Minibinder variants against a Nonomuraea anti-sigma factor antagonist

The target was an anti-sigma factor antagonist from Nonomuraea.

Target sequence: MSPPFGVRCRSLAAGALIVVSGELDATNVGRLESFISRERRRGRPLILDLAGLTFMDSMGLQVLLLVHADIRREGGTLHLAAVQDLPARILQLTGVWDALNIHADVTEAVAAVRDLEAGSKRLRS

Starting binder sequence: GVEGEEKKLEELVSQAIAAKKAQDKAEPDKVFDQILAFLAQFEKENSPEDTKKVRAKTRDLLADYVS

All structures and effects on binding described here were computed, not measured in the laboratory.

1. The first variant changed binder leucine 36 to threonine, in helix 2, where the leucine lay against target Ser58 and Ile90. Were the binder to take on this mutation, the predicted result would be a loss of affinity, so the starting design remained the current lead. Thr36 still reached Ile90 but no longer met Ser58. A shorter, partly polar side chain probably covered this largely hydrophobic patch less well.

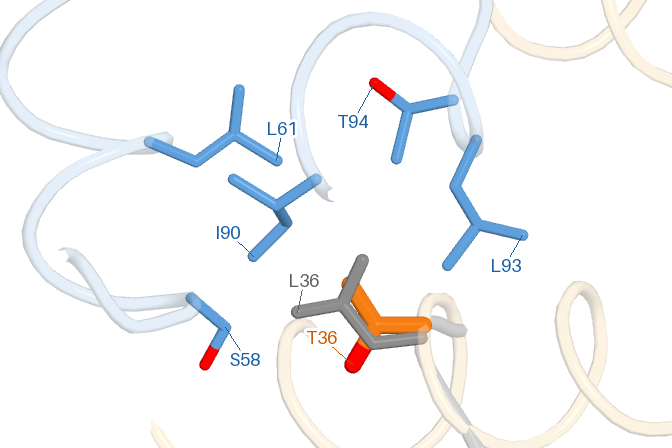
Leucine 36 to threonine, with the old side chain in gray, the new one in orange, and target Ser58, Leu61, Ile90, Leu93 and Thr94 in blue. Each close-up shows one of several predicted models, with close polar atoms joined by dashes; some don't hold up in repeat predictions, and the text doesn't count them.

2. Proline 28 to tyrosine replaced a helix 2 residue that only grazed target Gln62. Following this mutation, the binder was predicted to bind far less tightly, and the proline stayed. Tyr28 lay on target Met59, but its neighbours rearranged: binder Asp29 left Met59 and Gln62, binder Phe32 left Gln62, and both picked up target Ser58. The bulky ring seemed to fit only by shifting the binder on the target.

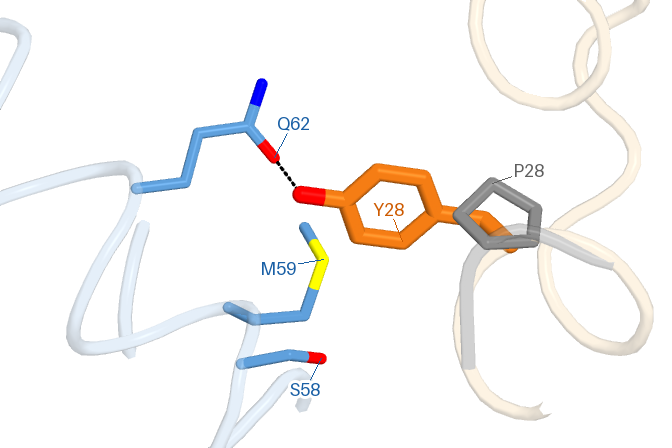
Proline 28 to tyrosine near target Ser58, Met59 and Gln62, with the old binder superposed on the new pose.

3. Tyrosine 65 to glutamine altered a helix 3 residue that both leaned on target Gln62 and hydrogen-bonded to it. Computed affinity following the mutation turned out much lower, and the variant was dropped. Gln65 held no consistent contact with the target, and in the surrounding reshuffle binder Phe32 came off target Leu65. Glutamine can form hydrogen bonds too, so the reach and flat surface of the ring were probably what it lacked.

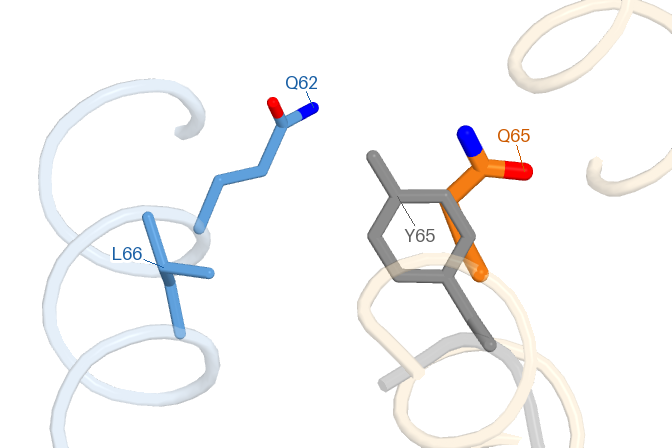
Tyrosine 65 to glutamine, shown with target Gln62 and Leu66.

4. Glutamate 43 to aspartate shortened the helix 2 side chain that formed a salt bridge with target Arg89. Once this mutation was made, the modelled binder gripped the target more loosely than the current lead did, so Glu43 was retained. Asp43 lost the bridge and merely brushed target Leu93. The charge was the same, but with one methylene fewer the carboxylate apparently fell short of the arginine.

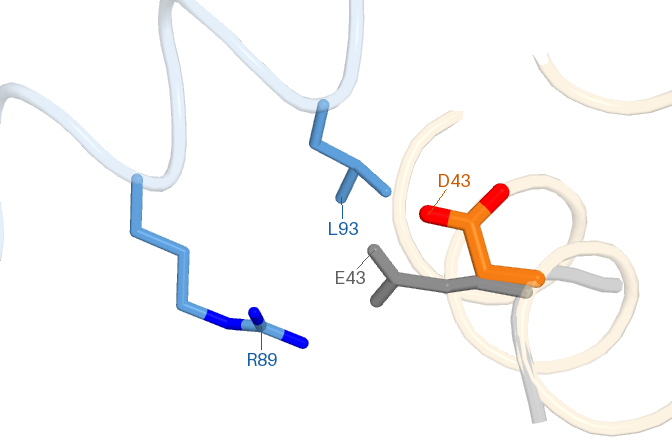
Glutamate 43 to aspartate, with target Arg89 and Leu93.

5. Aspartate 33 to serine changed a helix 2 residue that hydrogen-bonded to target Ser58. Were the binder to adopt it, the expected result would be little change in binding, and the current lead stood. Ser33 also bonded to Ser58, suggesting that a small polar group sufficed without a charge. Binder Asp29 lost its hydrogen bond to target Gln62 at no evident cost.

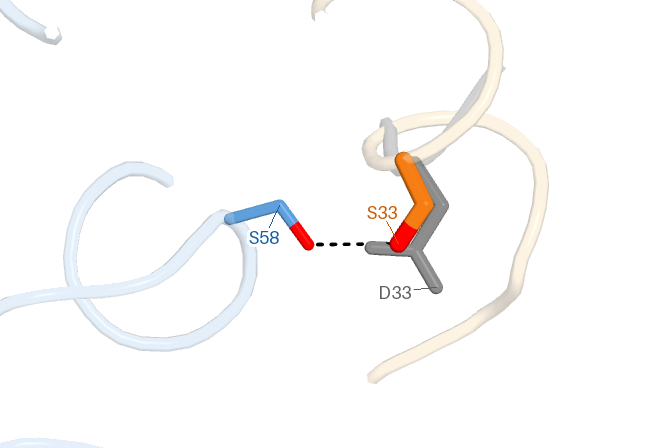
Aspartate 33 to serine beside target Ser58.

6. Leucine 62 to glutamate put a charge in helix 3 where the leucine rested on target Leu65. Following this mutation, the binder was expected to bind much less tightly, and it was not carried forward. The variant could not be placed reliably on the target, so its contacts were unknown. A plausible cause was the cost of stripping water from a carboxylate to bury it against a hydrophobic surface.

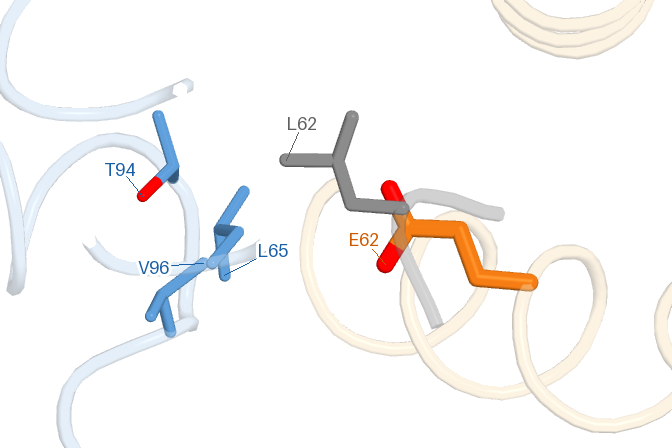
Leucine 62 to glutamate, with the variant superposed on the earlier design's pose near target Leu65, Thr94 and Val96.

7. Leucine 39 to valine trimmed a helix 2 residue that sat against target Leu93 and Thr94. Predicted affinity turned out far lower, and the leucine was kept. Val39 held only Leu93. Binder Ala40 and Leu62 moved onto Leu93 and Thr94 respectively, while binder Phe32 lost target Leu61 and Leu65. The binder may have tilted toward the gap left by the shorter side chain, sacrificing packing farther along the helix.

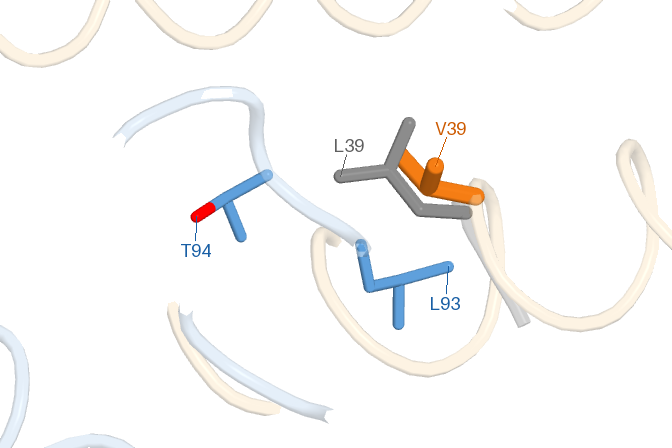
Leucine 39 to valine, with target Leu93 and Thr94.

8. Aspartate 29 to lysine reversed the charge of a helix 2 residue that touched target Met59 and hydrogen-bonded to Gln62. Once it was made, the binder was predicted to grip more tightly, and this variant became the current lead. Lys29 gave up the hydrogen bond, kept Met59 and reached target Ala26, while binder Phe32 also gained Met59. The longer chain probably packed better. A positive charge may also have suited nearby target Asp57, although no salt bridge appeared.

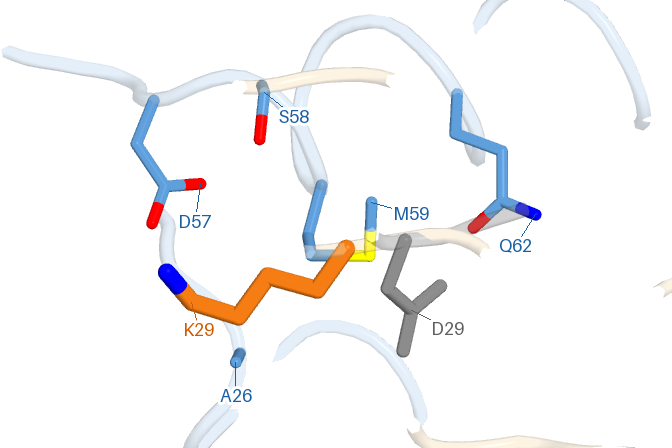
Aspartate 29 to lysine among target Ala26, Asp57, Ser58, Met59 and Gln62.

9. Phenylalanine 32 to tyrosine added a hydroxyl to the helix 2 ring that nestled among target Met59, Leu61 and Gln62. Were the binder to carry it, the computed result would be a large loss of binding, so Phe32 stayed. Tyr32 kept Leu61 and Gln62 but lost Met59, and binder Lys29 and Tyr65 lost their packing against target Ala26 and Gln62 respectively. The site probably had neither room nor a polar partner for the hydroxyl.

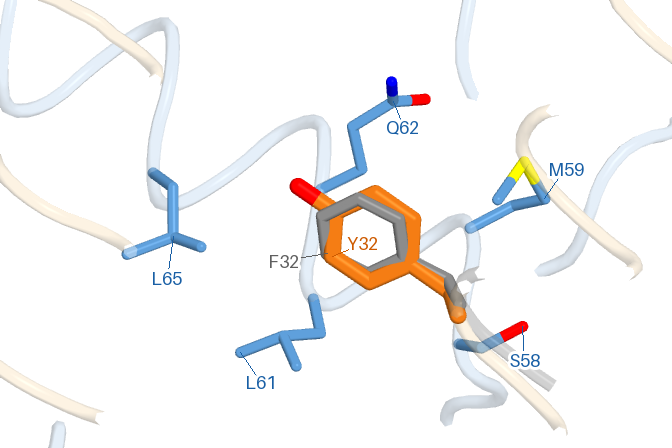
Phenylalanine 32 to tyrosine, with target Ser58, Met59, Leu61, Gln62 and Leu65.

10. Arginine 55 to glutamine neutralized a helix 3 residue that lay on target Leu93, hydrogen-bonded to the backbone of Gln92 and sat near the like charge of target Arg89. Following this mutation, the binder was predicted to bind about as tightly as the current lead, which was retained. Gln55 stayed on Leu93 and bonded to that residue's backbone instead. Any relief of repulsion may have been offset by losing the arginine's reach.

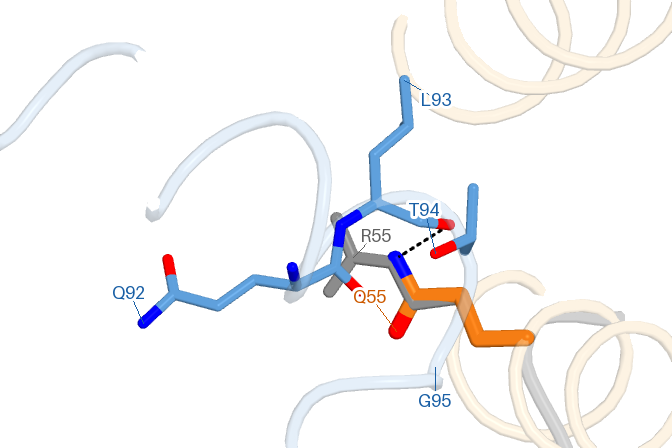
Arginine 55 to glutamine beside target Gln92, Leu93, Thr94 and Gly95.

11. Leucine 36 to isoleucine moved the branch point of the helix 2 side chain touching target Ser58 and Ile90. Modelled affinity turned out essentially unchanged, and the mutation was not taken up. Ile36 preserved both contacts. Set beside the threonine variant, this suggested that size and hydrophobicity mattered here more than exact shape.

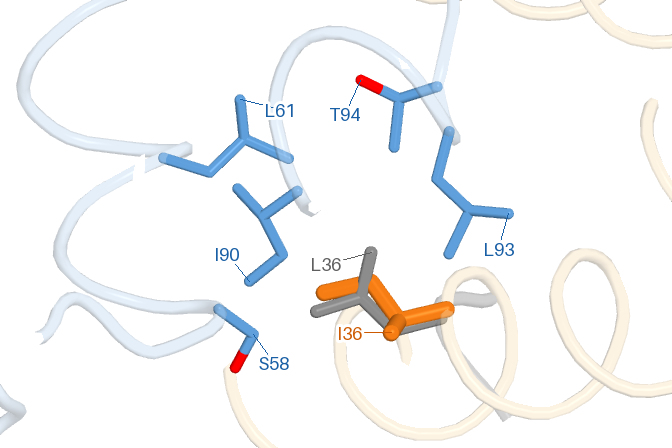
Leucine 36 to isoleucine, with target Ser58, Leu61, Ile90, Leu93 and Thr94.

12. Lysine 20 to glutamate reversed a charge in helix 1, where the lysine made only glancing contact with target Leu66. Once the mutation was made, the binder was expected to grip more loosely than the current lead did, and Lys20 remained. Glu20 found no lasting partner on the target, and the contacts did not explain the loss.

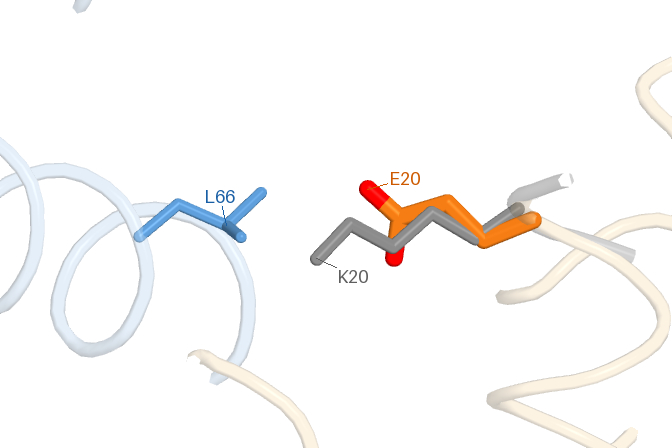
Lysine 20 to glutamate near target Leu66.

13. Lysine 20 to methionine put an uncharged chain of similar length at the same position, on the fringe of target Leu66. Were the binder to take this on, the predicted result would be a steep loss of binding, so it too was set aside. Met20 settled against target Gln62, while binder Tyr65 lost both its hydrogen bond and its packing there, and binder Val66 came off Leu66. The methionine appeared to gain its contact by displacing a more valuable one.

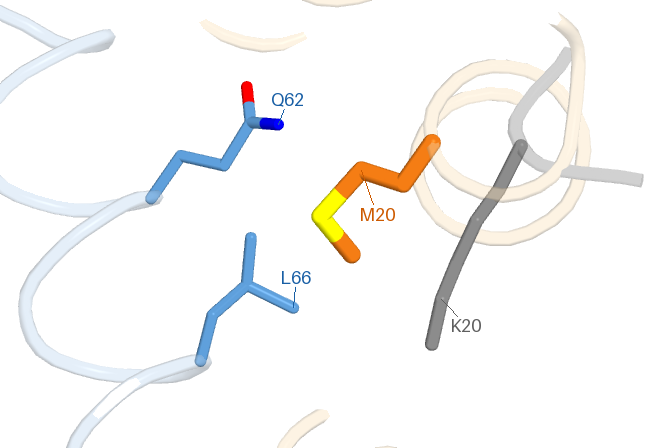
Lysine 20 to methionine, with target Gln62 and Leu66.

14. Valine 66 to alanine shrank a residue near the end of helix 3 that touched target Leu65, Leu66 and Ala69 and hydrogen-bonded through its backbone to target Arg73. Following this mutation, the binder was predicted to bind more tightly, and the variant, still carrying Lys29, became the current lead. Ala66 kept only Leu65 and Leu66, so the contacts alone did not explain the gain. Alanine favors a helix more than beta-branched valine does, which may have helped.

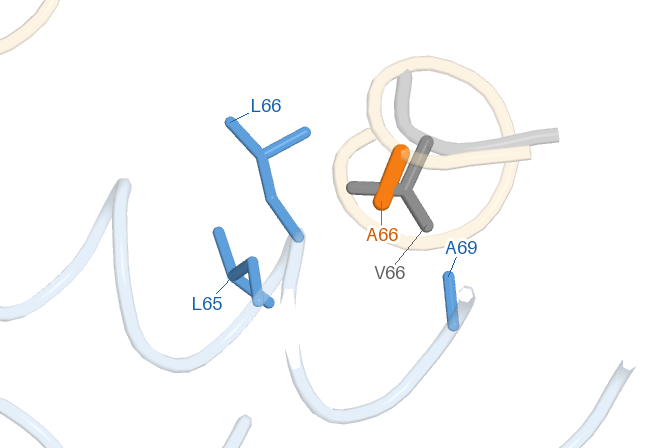
Valine 66 to alanine against target Leu65, Leu66 and Ala69.

15. Arginine 55 to glutamine recurred, now alongside Ala66. Here the arginine lay against target Gln92 and Leu93 and bonded to the Gln92 backbone, still close to target Arg89. Computed affinity turned out about the same, and Arg55 stayed. Gln55 rested on Leu93 and hydrogen-bonded to the backbones of both Gln92 and Leu93. Either side chain seemed an adequate donor for this stretch of exposed backbone.

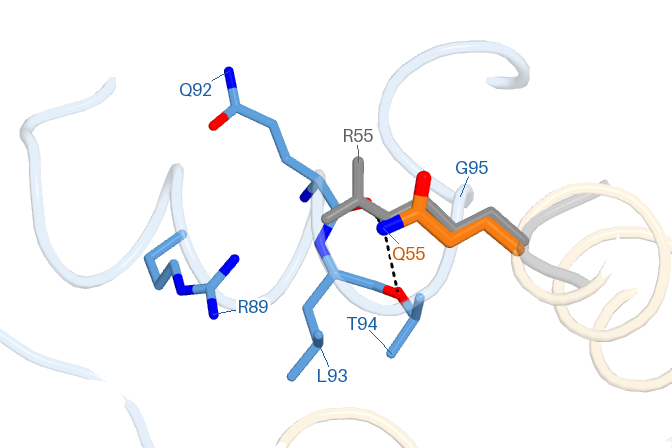
Arginine 55 to glutamine, with target Arg89, Gln92, Leu93, Thr94 and Gly95.

16. Tyrosine 65 to leucine replaced the helix 3 ring that lay against target Gln62 and Leu66 and hydrogen-bonded to Gln62. Once it was made, the modelled binder gripped far more loosely than the current lead did, and the variant was discarded. Leu65 of the binder made no stable contact, and binder Phe32 lost target Leu61 and Leu65. Neither a polar nor an aliphatic substitute had served, suggesting that the site needed tyrosine's long ring, perhaps with its hydroxyl.

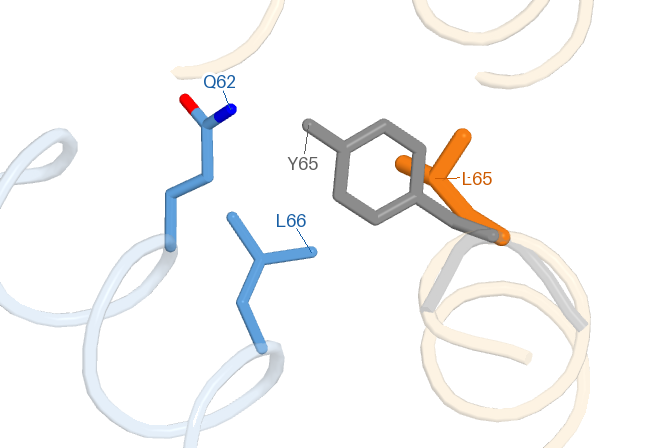
Tyrosine 65 to leucine near target Gln62 and Leu66.

17. Phenylalanine 32 to alanine removed the helix 2 ring that contacted target Met59, Leu61, Gln62 and Leu65. Were the binder to accept this mutation, the expected result would be a severe loss of binding, so the current lead was unchanged. No trustworthy arrangement of the complex emerged. A methyl group presumably left the middle of the hydrophobic interface unfilled.

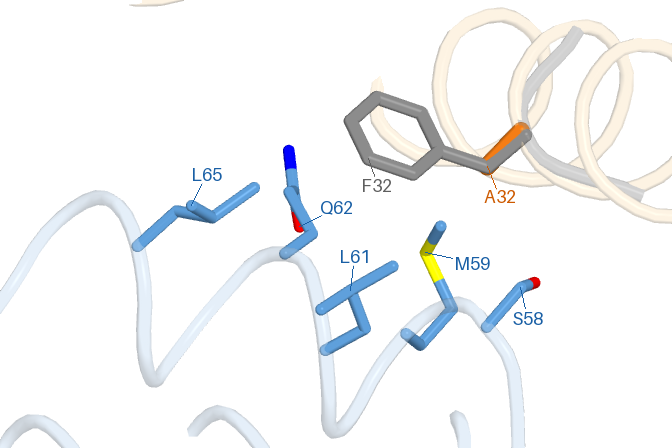
Phenylalanine 32 to alanine, with the variant superposed on the earlier design's pose beside target Ser58, Met59, Leu61, Gln62 and Leu65.

18. Proline 28 to isoleucine changed the helix 2 residue that now skimmed target Met59 and Gln62. Following this mutation, the binder was predicted to bind more tightly, and the variant became the current lead. Ile28 sat firmly against both residues, and binder Leu62 gained target Thr94. Isoleucine was probably large enough to close the gap without forcing the shift seen with tyrosine.

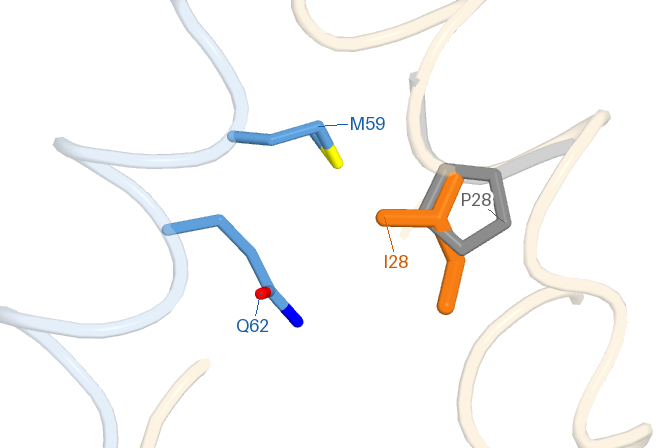
Proline 28 to isoleucine, with target Met59 and Gln62.

The best design overall combined proline 28 to isoleucine, aspartate 29 to lysine and valine 66 to alanine. It was predicted to bind far better than the starting design, with a confidently modelled interface.

Final binder sequence: GVEGEEKKLEELVSQAIAAKKAQDKAEIKKVFDQILAFLAQFEKENSPEDTKKVRAKTRDLLADYAS

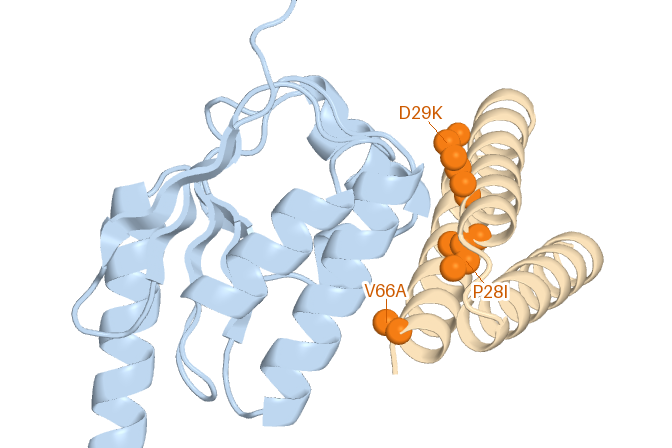
The whole final complex, with the target in pale blue, the binder in pale orange and the side chains that differ from the start as orange spheres.

The predictions favored a binder that laid helices 2 and 3 over the target's hydrophobic surface with closely fitted side chains. Its core was Phe32 among target Met59, Leu61, Gln62 and Leu65, Leu39 on target Leu93 and Thr94, and Leu62 on target Leu65, with leucine or isoleucine at position 36 covering target Ile90. Around that core, they favored Tyr65 bonded to target Gln62 and a glutamate at 43, long enough to reach target Arg89. The edges did best with isoleucine at 28 and lysine at 29 against target Met59, and a small alanine at 66. Binder positions 33 and 55 accepted neutral residues that could still hydrogen-bond.

The predictions disfavored shortening binder residues 36, 39 or 43, putting a negative charge at 62, removing the ring at 32 or 65, and introducing tyrosine at 28 or 32. They also favored leaving Lys20 alone: although it scarcely met the target, both glutamate and methionine there lowered the computed affinity.